Designing a minibinder for a Blastomyces CFEM domain protein

A tryptophan wedged against the binder's first and third helices is the landmark of this site on the extracellular membrane CFEM domain-containing protein of Blastomyces. All structures and outcomes here are computed, and none comes from an experiment.

Target sequence: MKVVPVALLALIGVTAGKESKKTPPDGVAGWDECAATLKCTSDWECQQTWSCWSLALYHDTDYCACGYTLNPTQCWCWTPNGHN

Starting binder, 93 residues: GPALSEEERRDFIRLISKMSPEELREMLRQVQRFIRERREELARLEAAAAAAPENGPGAAGEAAEAREALLRRAIEEREEIKEIIRRRLRERQ

Co-folded model of the target and the binder:
């Protein structure tokens, strides 16, 4: 993976992990983990939590989901101040 | 007791204290949409449970009750912040 382009890394991230119902256009938001004490089994569980709602882009939980490649039971969401 | 913790409530009040009336109105619309959508989902789950009462308690019944409880809590949390937002809007006007 020594010479993987940045664009390819972004594509790998999107296609390799569980995706959310809505995805923002590039540059609009990052993403962060939410509901840290919950080991989720579904997007729906994440989408009910206060933590995920409060961080979610536009407070729209369709931007939240359960699991990504490196942490399959961790809630996450697209958020304006996301660090990833 | 309240659905939001004291810390969560305090953090939310701090967050919205910086918002303009227009930002507060937009957040209020999003909270109201959340509540409406989750109430509709809860009504569907309750109707499904009423339609199949002979299934009774069991793993399926417990899972349905857990989903309903999560929805009720999520709704209650947003009802609390809806009132906080409305109070803040009244103070600004």
């Amino acid at each position: 993976m020594k010479v993987v382009p940045v664009a390819l890394l972004a594509l790998i991230g999107v296609t390799a992990g569980k995706e959310s119902k809505k995805t923002p256009p590039d540059g609009v938001a990052g993403w962060d983990e939410c509901a840290a004490t919950l080991k989720c089994t579904s997007d729906w569980e994440c989408q009910q939590t206060w933590s995920c709602w409060s961080l979610a882009l536009y407070h729209d939980t369709d931007y939240c989901a359960c699991g990504y490649t490196l942490n399959p039971t961790q809630c996450w969401c697209w958020t304006p101040n996301g660090h990833n | 007791g309240p659905a939001l913790s004291e810390e969560e409530r305090r953090d939310f009040i701090r967050l919205i204290s910086k918002m303009s009336p227009e930002e507060l109105r937009e957040m209020l619309r999003q909270v109201q949409r959340f509540i409406r959508e989750r109430r509709e989902e809860l009504a569907r789950l309750e109707a499904a449970a009423a339609a199949a009462p002979e299934n009774g308690p069991g793993a399926a019944g417990e899972a349905a009750e857990a989903r309903e409880a999560l929805l009720r809590r999520a709704i209650e949390e947003r009802e609390e912040i809806k009132e906080i937002i409305r109070r803040r809007l009244r103070e600004r006007q």

That tryptophan is the target's W50, and its W44 and W53 also meet the binder. Every substitution is made in the binder, and the parent is the best design so far.

1. R38S, L70M and R78W. In the parent, R38 hydrogen-bonds to target Q48, T61 and the Q47 backbone, and L70 rests on target W44. R78 bonds to the target's T49 backbone and lies against W50 and W53. The calculation strongly disfavors this mutant and finds no reliable pose. Serine is probably too short to replace R38's bonds, though any of the substitutions could contribute.

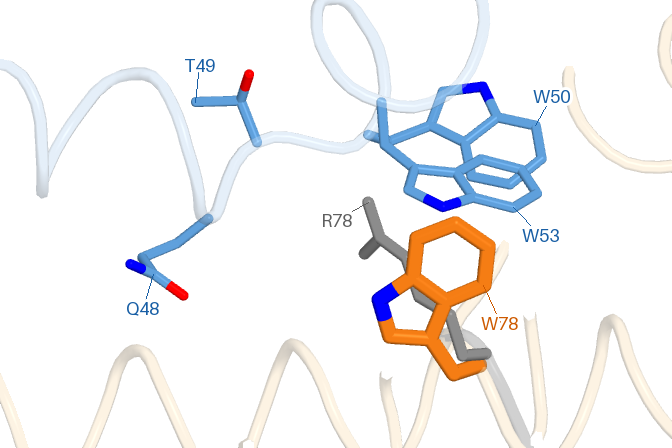
R78W overlaid on the parent's pose, with the old side chain gray, the new one orange, and target Q48, T49, W50 and W53 blue. In every panel, a dashed line is a polar contact in that particular model; the discussion ignores those that don't recur across predictions.

2. E8R and A74R put arginines where E8 touches target W50 and A74 touches target Q48. The pair is heavily disfavored, and the binder cannot be placed with confidence. Position 74 may lack room for arginine, and the charge reversal at 8 may also cost something.

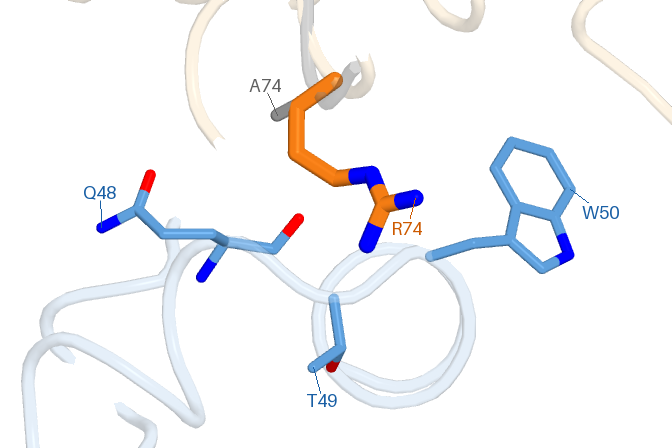
A74R on the parent's pose, beside target Q48, T49 and W50.

3. L15K in helix 1 and R44V in helix 2 replace residues with no lasting target contact. The calculation strongly favors the mutant, which becomes the parent. K15 now hydrogen-bonds to the backbone of target S54, while V44 makes no steady contact. Lysine's long reach to a backbone carbonyl is a plausible explanation, but neither substitution is tested alone.

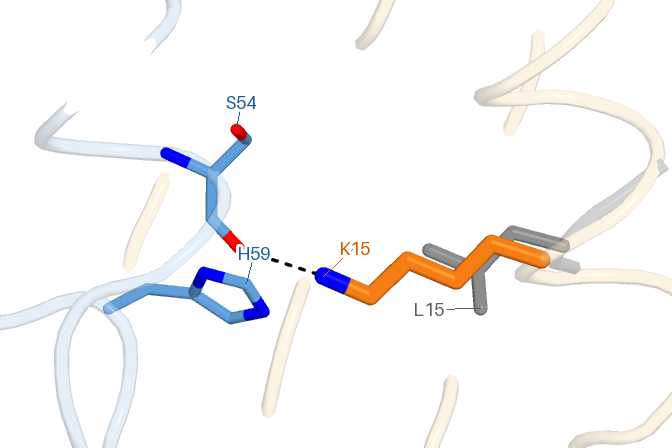
L15K with target S54 and H59.

4. F34L, R38I and R78E alter a ring that sits on target W53 and both arginines that bond to the target's backbone. This combination is disfavored by a wide margin, with no dependable pose. Neither isoleucine nor a charged glutamate can donate arginine's side-chain hydrogen bonds, and leucine may cover W53 less well.

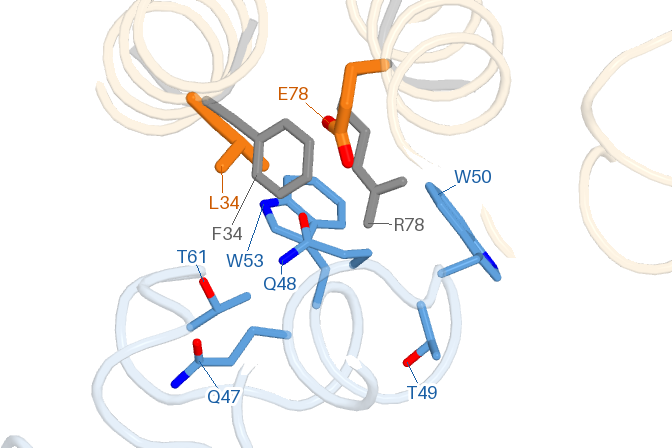
R78E and F34L on the parent's pose, near target Q48, T49, W50 and W53.

5. F12L and K15G change helix 1, where F12 contacts target W50 and K15 bonds to target S54. The mutant is strongly disfavored. L12 still reaches W50 and binder M27 gains target W53, but the S54 bond disappears and binder R78 leaves W50. Glycine may also loosen the helix, compounding the loss of a ring.

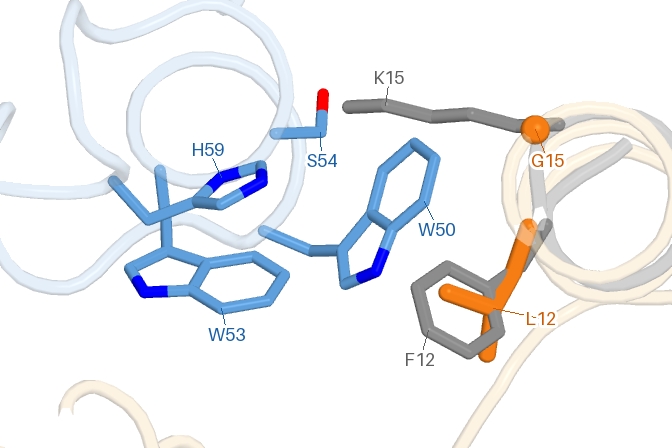
F12L and K15G with target W50, W53, S54 and H59.

6. R67L and R78F make two helix 3 positions hydrophobic, where R67 lies on target W44 and R78 spans target T49, W50 and W53. The calculation sharply disfavors them. The pose shifts, with L67 touching target L11 and I12 as well as W44. F78 keeps its neighbors without the hydrogen bond, and binder R38 loses target Q47 and T61. The added packing apparently fails to repay those bonds.

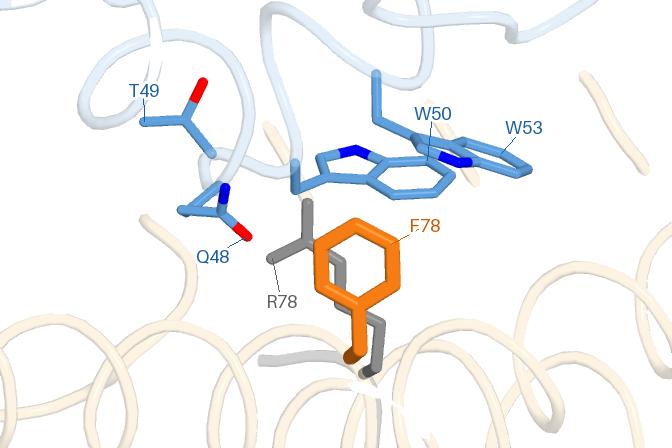
R78F near target T49, W50 and W53, with the parent overlaid on the new pose.

7. L70I, A74P and I81F run along helix 3, where L70 meets target W44, A74 meets target Q48, and I81 bridges target W50 and W53. The result is heavily disfavored. I70 and P74 keep their partners, but F81 touches only W50, which binder L4 and E8 lose. A new salt bridge from binder R33 to target D60 does not compensate. Proline is a natural suspect because it interrupts a helix's backbone hydrogen bonds.

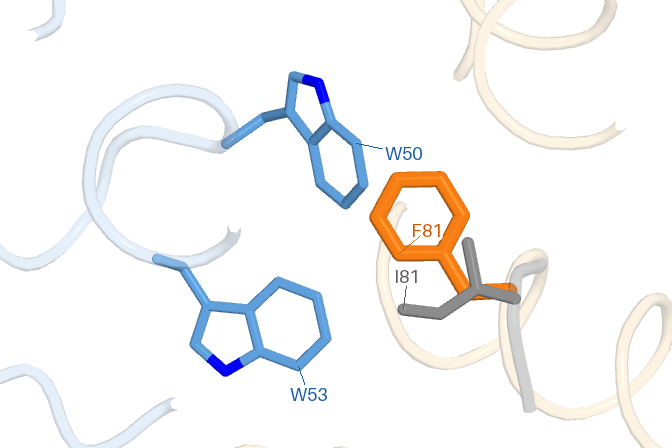
I81F with target W50 and W53.

8. M27Y, F34I and I81N replace M27, which touches target H59, and two residues that cover target W53. Strongly disfavored by the calculation, this mutant has no trustworthy pose. Removing a ring and putting polar asparagine against the tryptophans probably erodes the hydrophobic patch.

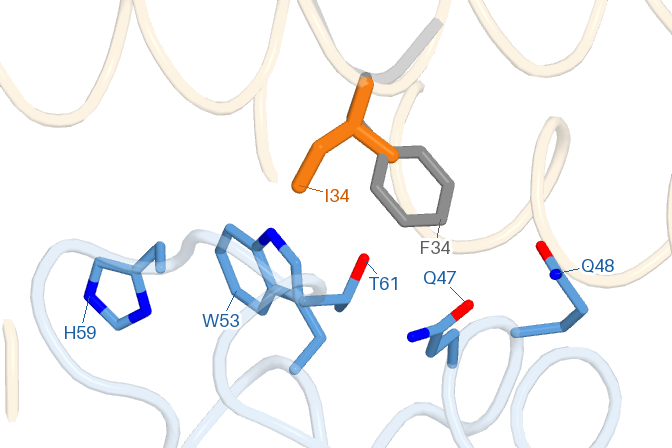
F34I on the parent's pose, near target Q48, W53 and H59.

9. V31L and A74Q enlarge small residues that touch target W53 and Q48, respectively. The mutant is greatly disfavored, and its placement is uncertain. Crowding is a reasonable guess. Arginine, proline and glutamine at 74 all appear in disfavored mutants, though always alongside other substitutions.

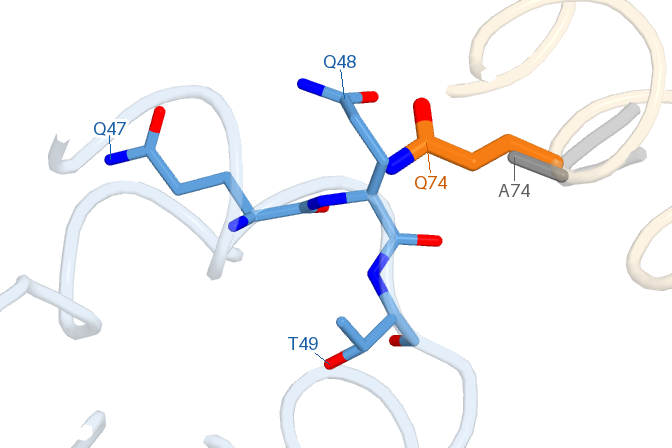
A74Q on the parent's pose, beside target Q47, Q48 and T49.

10. E8D, A64Y and L70I involve E8 on target W50, L70 on target W44, and A64, which has no steady target contact. The calculation favors this mutant, and all three substitutions pass into the new parent. D8 keeps W50, Y64 stays clear of lasting contact, and both I70 and its neighbor L71 now touch target Q48 as well as W44. Helix 3 may fit more snugly, though the credit cannot be divided. L70I also looks less likely to be the problem in mutant 7.

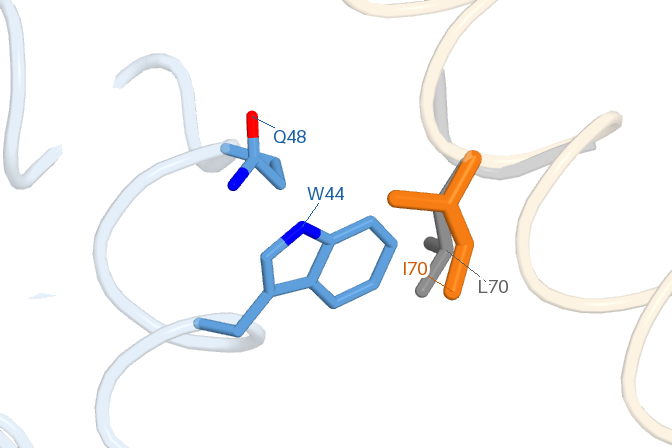
L70I with target W44 and Q48.

11. A63L, R67F and I81S change a residue without steady contact, the arginine on target W44, and the isoleucine across target W50 and W53. They are strongly disfavored. F67 stays on W44 and S81 hydrogen-bonds to W50, but binder R38 loses all its bonds to the target. That distant loss, together with reduced hydrophobic cover at 81, probably outweighs the gains.

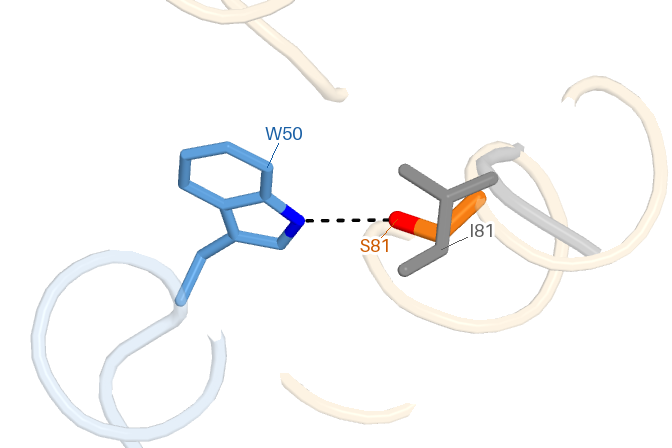
I81S beside target W50, with the parent overlaid on the new pose.

12. Q30M, R38L and R67Y replace a glutamine that grazes target Y58 and H59, the arginine bonded to target Q47, Q48 and T61, and the arginine on target W44. The calculation heavily disfavors the set and settles on no clear pose. Leucine's side chain cannot hydrogen-bond, so position 38 is again a likely contributor.

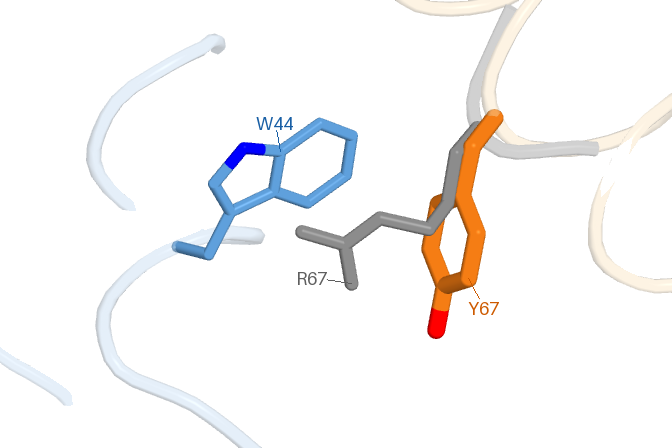
R67Y on the parent's pose, beside target W44.

13. E41D, L71H and R78Q affect E41, which bonds to and lies against target W44, L71 on target W44 and Q48, and R78 at target T49, W50 and W53. This mutant is disfavored by a large margin, and no convincing pose emerges. Aspartate and glutamine may fall short of their partners, while histidine adds polarity to a hydrophobic contact.

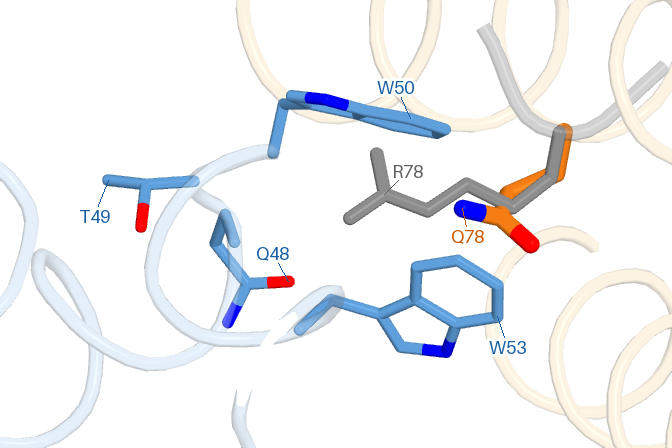
R78Q on the parent's pose, near target T49, W50 and W53.

14. R38K and R67F exchange the arginine bonded to target Q47, Q48 and T61 for another cation, and the one on target W44 for a ring. The pair is strongly disfavored. In a shifted pose, K38 retains only Q48, F67 adds target L9 and V14, and binder I81 loses target W53. Charge alone may be insufficient at 38, since lysine lacks arginine's broad array of donors, but R67F could share the blame.

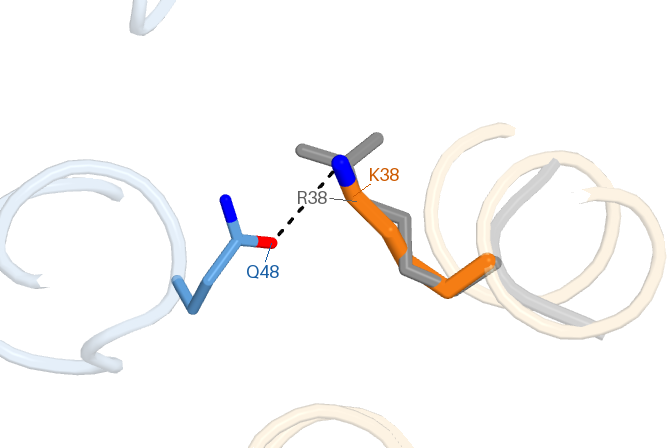
R38K beside target Q48, with the parent overlaid on the new pose.

15. F12W and R78H alter two neighbors of target W50, of which R78 also engages target T49 and W53. The calculation greatly disfavors the mutant. W12 spreads over target W50, W53 and S54, and binder K15 loses its S54 bond. H78 keeps both tryptophans but lacks the T49 bond. The bulky ring at 12 may displace K15.

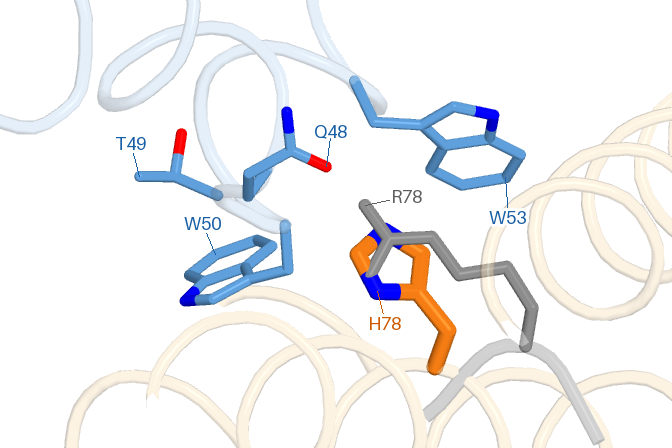
R78H with target Q48, T49, W50 and W53.

16. Q30K and R78F replace the glutamine that brushes target Y58 and H59 and the arginine at target T49, W50 and W53. The mutant is neither favored nor disfavored to any clear degree, so the parent stays. K30 bonds to the Y58 backbone and contacts W53 and H59, while F78 preserves packing without the T49 bond. The binder's K15 and R38 lose their bonds to target S54 and T61, respectively. Gains and losses may cancel. R78 is evidently replaceable in this setting, which casts suspicion on R67L in mutant 6.

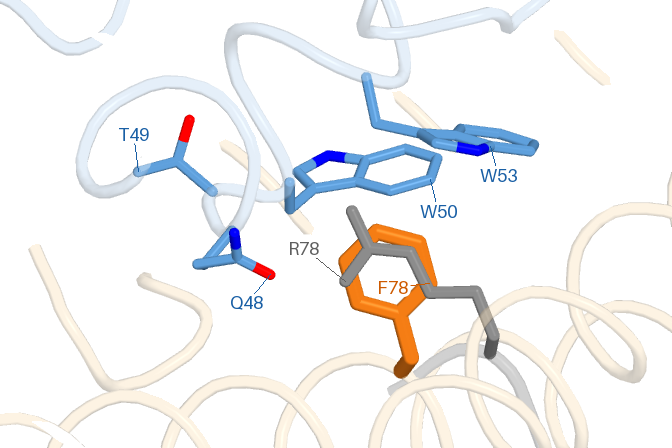
R78F with target Q48, T49, W50 and W53.

The best design overall is mutant 10, which carries E8D, L15K, R44V, A64Y and L70I and is strongly favored by the calculation over the start.

Its sequence: GPALSEEDRRDFIRKISKMSPEELREMLRQVQRFIRERREELAVLEAAAAAAPENGPGAAGEAYEAREAILRRAIEEREEIKEIIRRRLRERQ

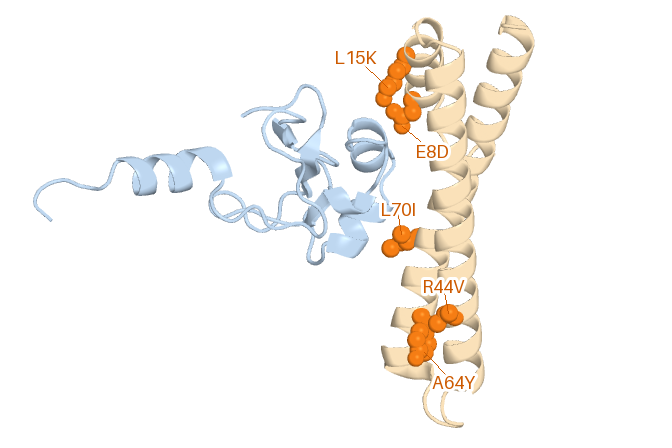
The final complex, with the target pale blue, the binder pale orange, and side chains that differ from the start as orange spheres.

The predictions favor a binder that covers the target's tryptophans while holding hydrogen bonds around them. Target W50 takes hydrophobic L4, F12 and I81, along with D8 and E77. Target W53 takes V31, F34 and I81, with binder M27 on nearby target H59. Target W44 takes aliphatic I70 and L71, the long R67 side chain, and a hydrogen bond from E41.

Among the binder's other positions, the favored pattern is arginine at 38 for target Q47, Q48 and T61, lysine at 15 for the target's S54 backbone, and small alanine at 74. Position 78 suits a side chain that lies across target W50 and W53, either arginine or, alongside K30, phenylalanine. The predictions argue against bulk or proline at 74, small polar residues at 81, hydrophobic replacements at 67, and extra packing gained at the expense of R38's bonds. Because every mutant combines substitutions, each of these preferences remains an inference.